The surface this binder covered, on a fibronectin-binding protein from Exiguobacterium, was mostly helical. Small hydrophobic side chains lay among polar and charged ones, with a loop between the helical stretches and a few strand residues completing the site. Every structure and binding effect described here was computed, and none was measured.

The target sequence: MDAFLLPYQYNFIRNQVDLLQHQFAAVHDPDVRDAVRYSAAEKIFDLLPVLTPEQEALLTKMRDAESEQDLLAYLAHVEPFVQPFPSISESRIRQLFKKTKKLHIPPLHSFEWAQTTFLSWNDTGNRKKYFVYPLDGEWIGVESTYLPSIQKGICAICHTYSDITLVTATTRRSAEQHQTIGHHMCIDSDACNHAVTNPDVIETFLARIQKK

The starting design, a 65-residue minibinder: DRYIKDLIQLFVEYFEFKFNVEKLLKGSKSEKDKKLLKKLRKIFKDFHKFLMEELRIYRERKAKQ

Modelled complex:
């Protein structure tokens, strides 16, 4: 069976398992436990497109879980079916950022591609945050600026309590019209990628910068 | 029959709300957030006891029928 899950979909599944572990610890009534298992499975299937019988059989096994160990085993069985972030070459990335004179791209092999929804890294010397994303089948690159003031708060992208800063970029719609947009985001993009369960905010942010 | 279905659904919704609220506030160093979380945990504990008692009463009633 080929990999069929996106990294943020796996993050969502992991969050449902974490919820079930807390629910199982809190209540032993079999009807309540059945209801929480079925609620979790329903949410997972709402997230996913049409599944093959094999894919459905894999994901449905959570309905049979009775213990923390069963839930952890379930996650371990699902994890291999996560699709990595699409391949992109260093030269292609440099083409996305033609106007950046000394673009310092981290070693691409250092990224955990199966846990990456959007490629992002910081240049701390310039306080720049770079994004690379395949929006509607086309590679886009966005250069943004982040503030030096880092604080604890809710990340707009992954919705977790983390170290965040204001990240801004400027749109350019015409020579006379532009605007700066921004979000408070995790300073650590790898942590954000590990937590994100919905790409809508990052996609909307990047699409707006790319001059719609 | 509708009572038990509604009660179980309330359990499901309560667990999800509690989990999300605790996840959101758990790591905060803000004294305001710590105080809020402490108050909410007390409310959650009482509500959980209420739901468990209602479930126990329902099951006792059904066992006598």
């Amino acid at each position: 069976m080929d990999a069929f899950l996106l990294p943020y979909q796996y993050n969502f599944i992991r969050n449902q398992v974490d919820l079930l572990q807390h629910q199982f610890a809190a209540v032993h009534d079999p009807d309540v436990r059945d209801a929480v298992r079925y609620s979790a499975a329903e949410k997972i299937f709402d997230l996913l497109p049409v599944l093959t019988p094999e894919q459905e059989a894999l994901l449905t096994k959570m309905r049979d879980a009775e213990s923390e160990q069963d839930l952890l085993a379930y996650l371990a069985h699902v994890e291999p079916f996560v699709q990595p972030f699409p391949s992109i070459s260093e030269s292609r990335i440099r083409q996305l950022f033609k106007k950046t004179k000394k673009l310092h791209i981290p070693p691409l092999h250092s990224f955990e591609w199966a846990q990456t929804t959007f490629l992002s890294w910081n240049d701390t010397g310039n306080r720049k945050k770079y994004f690379v994303y395949p929006l509607d089948g086309e590679w886009i690159g966005v250069e943004s600026t982040y503030l030096p003031s880092i604080q604890k708060g809710i990340c707009a992208i992954c919705h977790t309590y983390s170290d965040i800063t204001l990240v801004t970029a400027t749109t350019r719609r015409s020579a006379e019209q532009h605007q700066t947009i921004g979000h408070h985001m995790c300073i650590d993009s790898d942590a954000c990628n590990h937590a994100v369960t919905n790409p809508d905010v990052i996609e909307t942010f990047l699409a707006r910068i790319q001059k719609k | 029959d509708r009572y038990i279905k509604d009660l179980i659904q309330l359990f499901v919704e309560y667990f999800e709300f509690k989990f999300n609220v605790e996840k959101l506030l758990k790591g905060s160093k803000s004294e305001k957030d710590k105080k809020l979380l402490k108050k909410l945990r007390k409310i959650f504990k009482d509500f959980h006891k209420f739901l468990m008692e209602e479930l126990r009463i329902y099951r006792e009633r059904k066992a006598k029928q």

The binder's first helix made most of the contacts, running from I8, beside target D31 and V32, to L24, against target I154. In the binder's loop, S28 reached target Y161. The second helix met target A26, V27 and D29, and its R59 formed salt bridges with target D29 and D31. Each mutant was built on the best design so far and compared with it.

The first mutant combined F11W and F15L, and its affinity for the target was estimated to be far higher than that of the starting design. Both positions lie in the first helix. F11 had touched only target V32, while the larger tryptophan also reached V27. Leucine kept the contact F15 had made with target Q23, but drew back from A26 and V27. The smaller residue may have made room for the larger one a turn away, though neither can be credited alone. Both substitutions were carried forward.

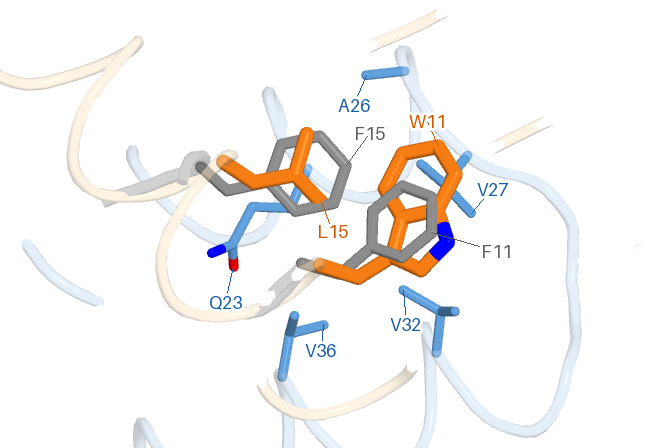
F11W and F15L, with old side chains in gray, new ones in orange, and target residues including Q23, V27 and V32 in blue. The close-ups each come from a single predicted structure, whose polar contacts are dashed; the text counts only contacts that most of the models share.

In terms of predicted binding, E16R with L24M made the binder inferior to the best design so far. Binder E16 had formed a salt bridge with target K43. Arginine still lay against target L19, but put a positive charge beside that lysine, a likely source of repulsion. Methionine only grazed target I154, where L24 had rested, and binder H48 lost touch with target A26.

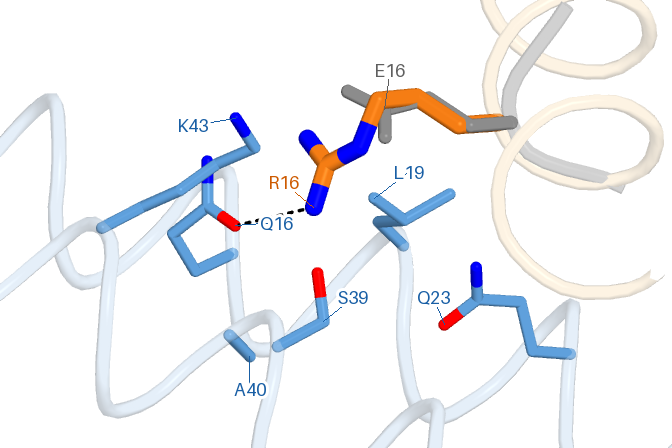
E16R beside target L19, Q23 and K43.

The computed verdict on L55V with R59Y: the pair seemed to hurt binding badly. In the second helix, L55 had leaned on target D29, and R59 had paired with D29 and D31. The mutant could not be placed reliably on the target, so its contacts are unknown. Removing a positive charge from beside these aspartates is a plausible cause.

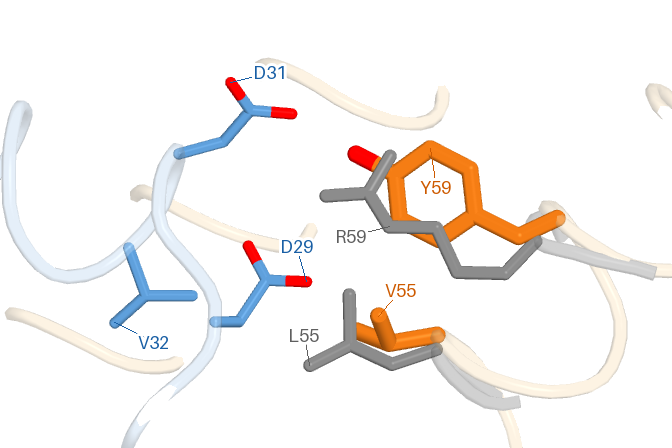
L55V and R59Y, overlaid on the earlier design's pose, near target D29, D31 and V32.

The I8R and L55E mutant's affinity was estimated to be lower than that of the best design so far. Arginine kept the isoleucine's contacts with target D31 and V32 and added a salt bridge to D31, but binder R59 lost its own bridge to that residue. E55 brought negative charge close to target D29, and packing against target I154 and Y161 fell away. The new salt bridge apparently could not cover these costs.

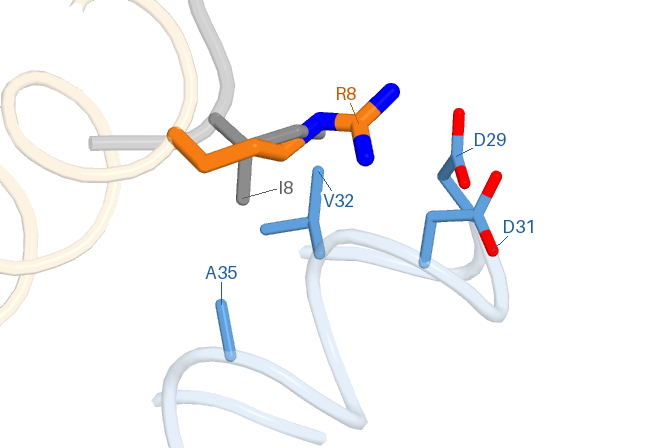
I8R with target D29, D31, V32 and A35.

V12A with K23I was predicted to leave the binder far inferior to the best design so far. Binder V12 had nestled against target A35 and V36, which the shorter alanine hardly reached. Binder K23 by now only brushed target N15, and isoleucine found no lasting contact. Lost hydrophobic packing at position 12 therefore looks the likelier explanation.

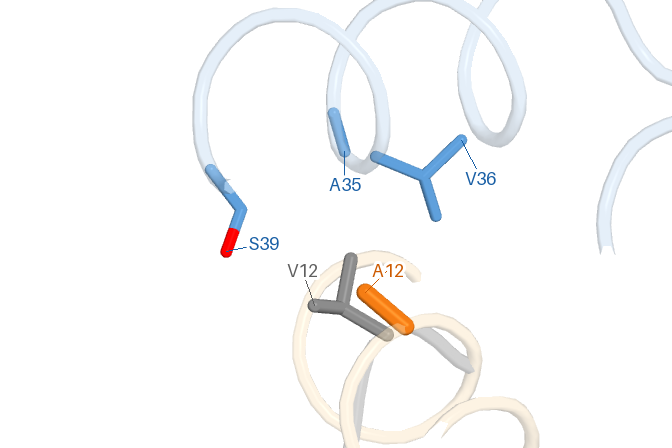
V12A facing target A35, V36 and S39.

Taken together, I8F, E16R and L55F seemed to hurt predicted binding severely. No dependable bound arrangement emerged. Arginine again removed the charge partner of target K43, while bulky rings replaced the aliphatic side chains beside target D29, D31 and V32. Repulsion, crowding or both could have been responsible.

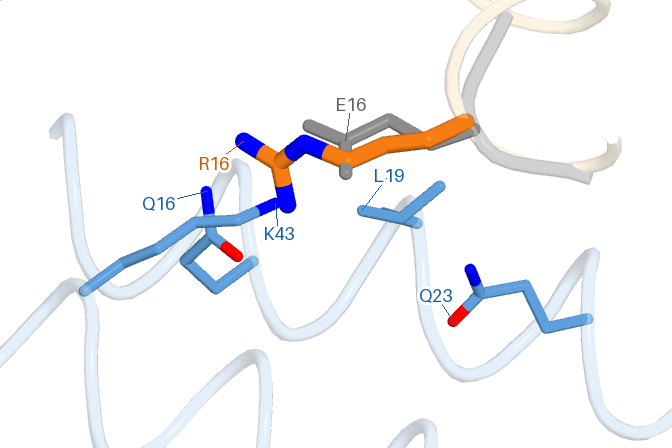
E16R, overlaid on the earlier design's pose, near target L19, Q23 and K43.

With W11M and L15E, estimated affinity was lower than that of the best design so far. Methionine held on to target V32 but lacked the tryptophan's reach to V27. Position 15 traded target Q23 for V27, setting a charged side chain against a hydrophobic one, probably a poor match. The binder's second helix also lost its contact with target A26 and its packing against D29.

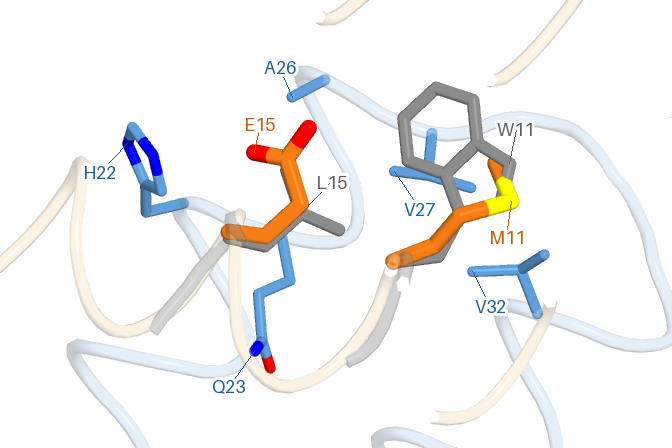
W11M and L15E among target Q23, A26, V27 and V32.

As a binder, the mutant carrying I4F, F19Y and K29E was predicted to be superior to the best design so far. Near the start of the first helix, F4 reached target D31, where isoleucine had made no stable contact. Y19 preserved the ring's contacts with target D18, L19 and H22 and added a hydrogen bond to D18, as a tyrosine hydroxyl is well suited to do. In the loop, E29 skimmed target Y161 as lysine had, and also came near target K152. Any of these may have contributed, and all three were carried forward.

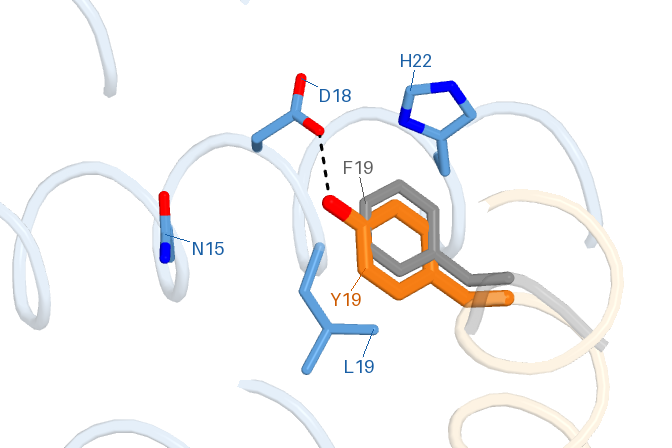
F19Y beside target N15, D18, L19 and H22.

The prediction for F4V, Y19F and S28E: they seemed to hurt binding. Valine fell short of target D31, and phenylalanine kept the ring contacts at position 19 but could not hydrogen bond to target D18. In the loop, E28 lay against target Y161 as serine had. The mutant thus gave up contacts that had just been gained, which may explain the decline.

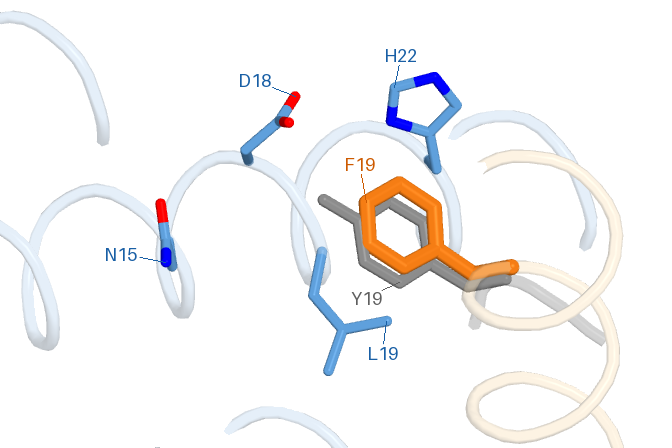
Y19F beside target N15, D18, L19 and H22.

The affinity of the F4I, L15K and G27V mutant was estimated to be far below that of the best design so far. It had no trustworthy placement on the target. In the best design so far, binder F4 met target D31, G27 lay lightly by target Y161, and L15 now touched V27 as well as Q23. Burying a lysine in that partly hydrophobic spot could be costly, although its effect was not isolated.

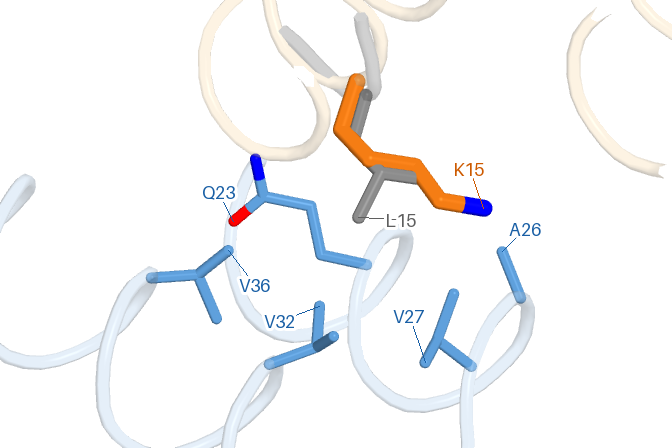
L15K, overlaid on the earlier design's pose, among target Q23, V27, V32 and V36.

In modelled binding, F4V, E16D and R59N made the binder much inferior to the best design so far. Valine again lost target D31. The shorter D16 kept the salt bridge to target K43, but exchanged packing against L19 for a hydrogen bond to Q23. Neutral N59 offered a hydrogen bond to target D29 in place of arginine's salt bridges to D29 and D31, probably a poor trade on so acidic a patch.

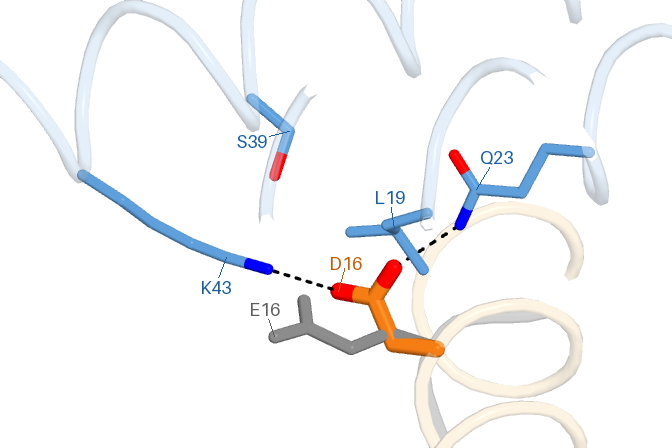
E16D with target L19, Q23, S39 and K43.

Next came L15M with Y19F, which seemed to weaken computed binding. Methionine touched target Q23 and V27, as leucine had, while phenylalanine gave up the hydrogen bond to target D18. Elsewhere, binder V12 slipped off target V36, and binder S28 gained a hydrogen bond to target Y161. The missing hydroxyl or the shifted packing could account for the result.

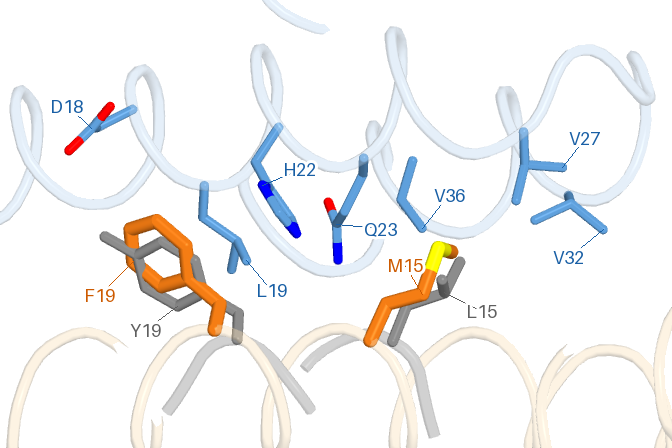
L15M and Y19F along target D18, L19, H22, Q23 and V27.

For L15V with G27A, affinity was estimated to be far lower than that of the best design so far. Valine retained target Q23 but no longer reached V27. Alanine settled more closely against target Y161 than glycine had, binder E16 gained a hydrogen bond to target S39, and binder L24 left target I154. Valine is shorter than leucine and branches next to the backbone, which may suit both this site and the helix less well.

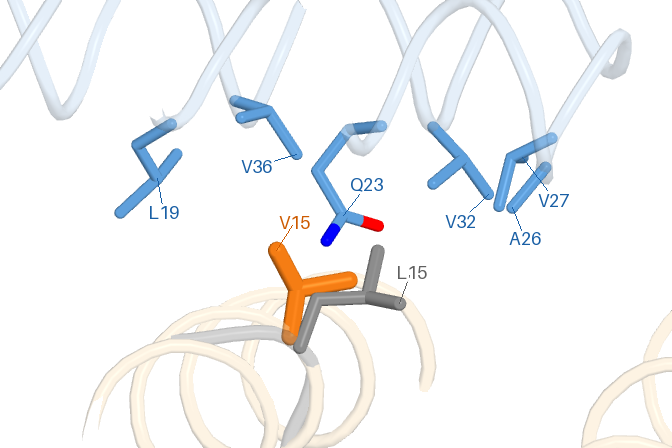
L15V among target Q23, A26, V27 and V36.

F4L, I8L and G27I were predicted to leave binding on par with the best design so far, which stayed in place. L4 lost the phenylalanine's contact with target D31, but L8 touched both D31 and V32, where I8 had by then met only D31. I27 leaned on target Y161 and binder V12 gained target S39, while binder L24 and S28 lost their packing. Gains and losses may have cancelled, suggesting that neither F4 nor G27 was indispensable.

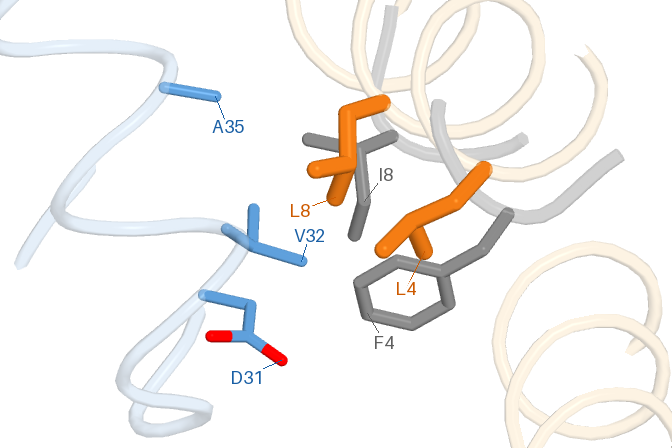
F4L and I8L near target D31, V32 and A35.

The computed verdict on F4Q, L15I and E29K: they seemed to hurt binding greatly. Glutamine only grazed target D31, and K29 lost the glutamate's faint contact with target K152. Isoleucine, branched like valine, kept target Q23 but lost V27, and binder W11 came away from V27 too. Uncovering that hydrophobic residue may have outweighed new hydrogen bonds from binder E16 to target S39 and from binder S28 to target Y161.

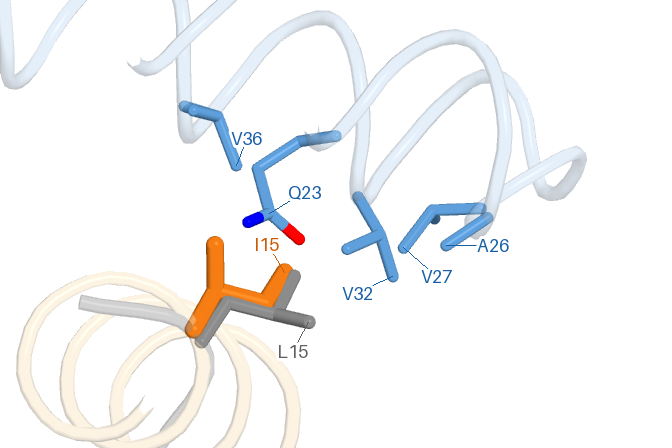
L15I among target Q23, V27, V32 and V36.

The E16M and Y19H mutant's affinity was estimated to be much lower than that of the best design so far. Methionine lay along target K43 with no charge to pair with it, and lost the contact with target L19. Histidine stayed against target L19 and H22 but, being shorter than tyrosine, no longer engaged D18. Weakening neighbouring turns of the helix together may have been too much.

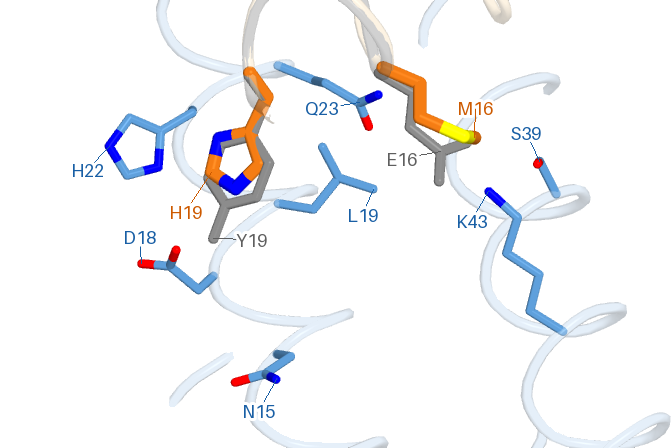
E16M and Y19H with target D18, L19, H22 and K43.

In terms of expected binding, E16P, L24I and L55M put the binder level with the best design so far, and they were not kept. Proline retained target L19 but gave up the salt bridge to K43. Isoleucine lost target I154, and methionine only brushed D29 and V32. Binder Y19 also parted from target D18, and binder V12 from target V36. The contacts do not explain why this was tolerated, especially as proline usually disrupts a helix.

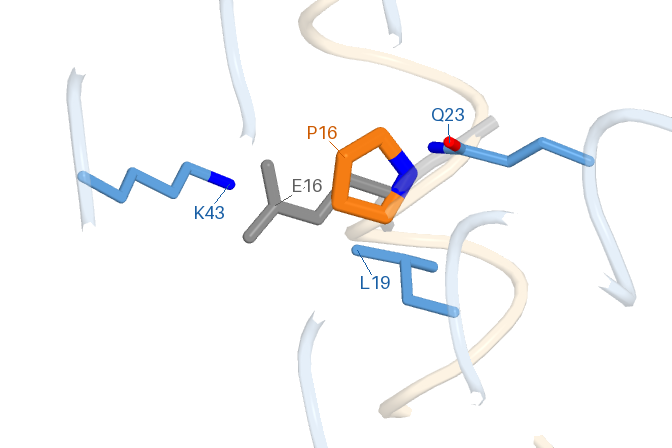
E16P beside target L19, Q23 and K43.

As for L15K, E16D and L55Q, they seemed to damage predicted binding heavily. The mutant found no reliable position on the target. It put a charge where leucine had met target Q23 and V27, shortened the side chain by target L19 and K43, and made the one by target D29 polar. Both L15K and E16D had appeared in other sharply weaker predictions, so the blame cannot be assigned to one.

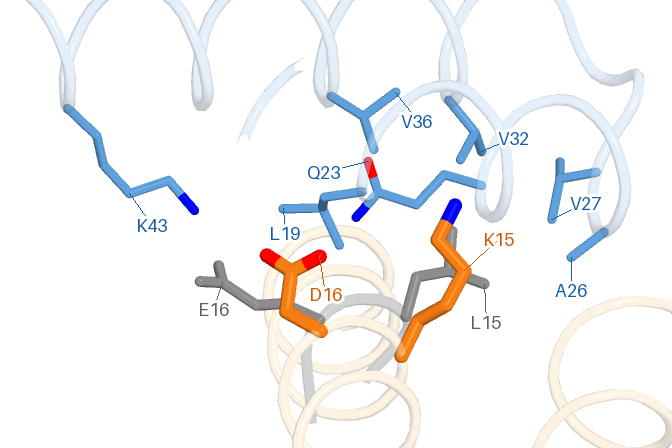
L15K and E16D, overlaid on the earlier design's pose, near target L19, Q23, V27 and K43.

The best design overall carried I4F, F11W, F15L, F19Y and K29E. It was predicted to bind far better than the starting design, and its interface was modelled with confidence.

Its sequence: DRYFKDLIQLWVEYLEFKYNVEKLLKGSESEKDKKLLKKLRKIFKDFHKFLMEELRIYRERKAKQ

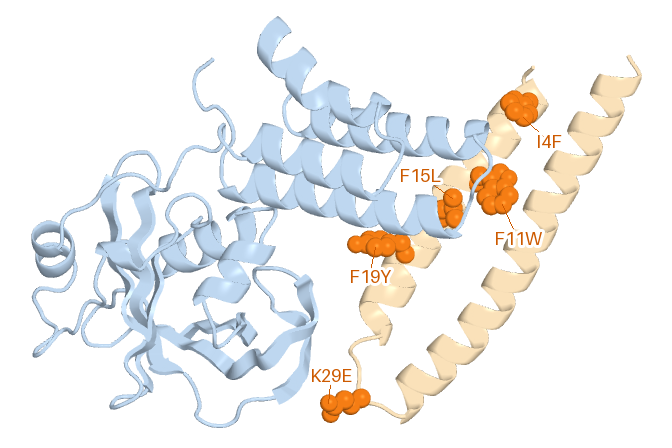
The whole final complex, with the target in pale blue, the binder in pale orange and the side chains that differ from the start as orange spheres.

Because substitutions always came in groups, the preferences at single positions are inferences. The predictions favored a hydrophobic centre on the binder's first helix: tryptophan at 11 spanning target V27 and V32, valine at 12 against A35 and V36, and leucine at 15 against Q23 and V27. Every mutant that replaced that leucine fared worse, whether with a charged residue, with methionine, or with valine or isoleucine.

Around this centre, the predictions favored tyrosine at binder position 19, lying on target L19 and H22 with its hydroxyl toward D18, and arginine at 59, facing target D29 and D31. Glutamate at 16 suited target L19 and K43, although the proline mutant held level without either the K43 salt bridge or the D18 hydrogen bond. Binder positions 4, 8, 24, 27 and 55 accepted some other hydrophobic side chains. The changes to avoid, on these predictions, were shrinking the residues at 11 and 12, uncovering target V27, removing the arginine at 59, and placing a like charge beside target K43 or D29.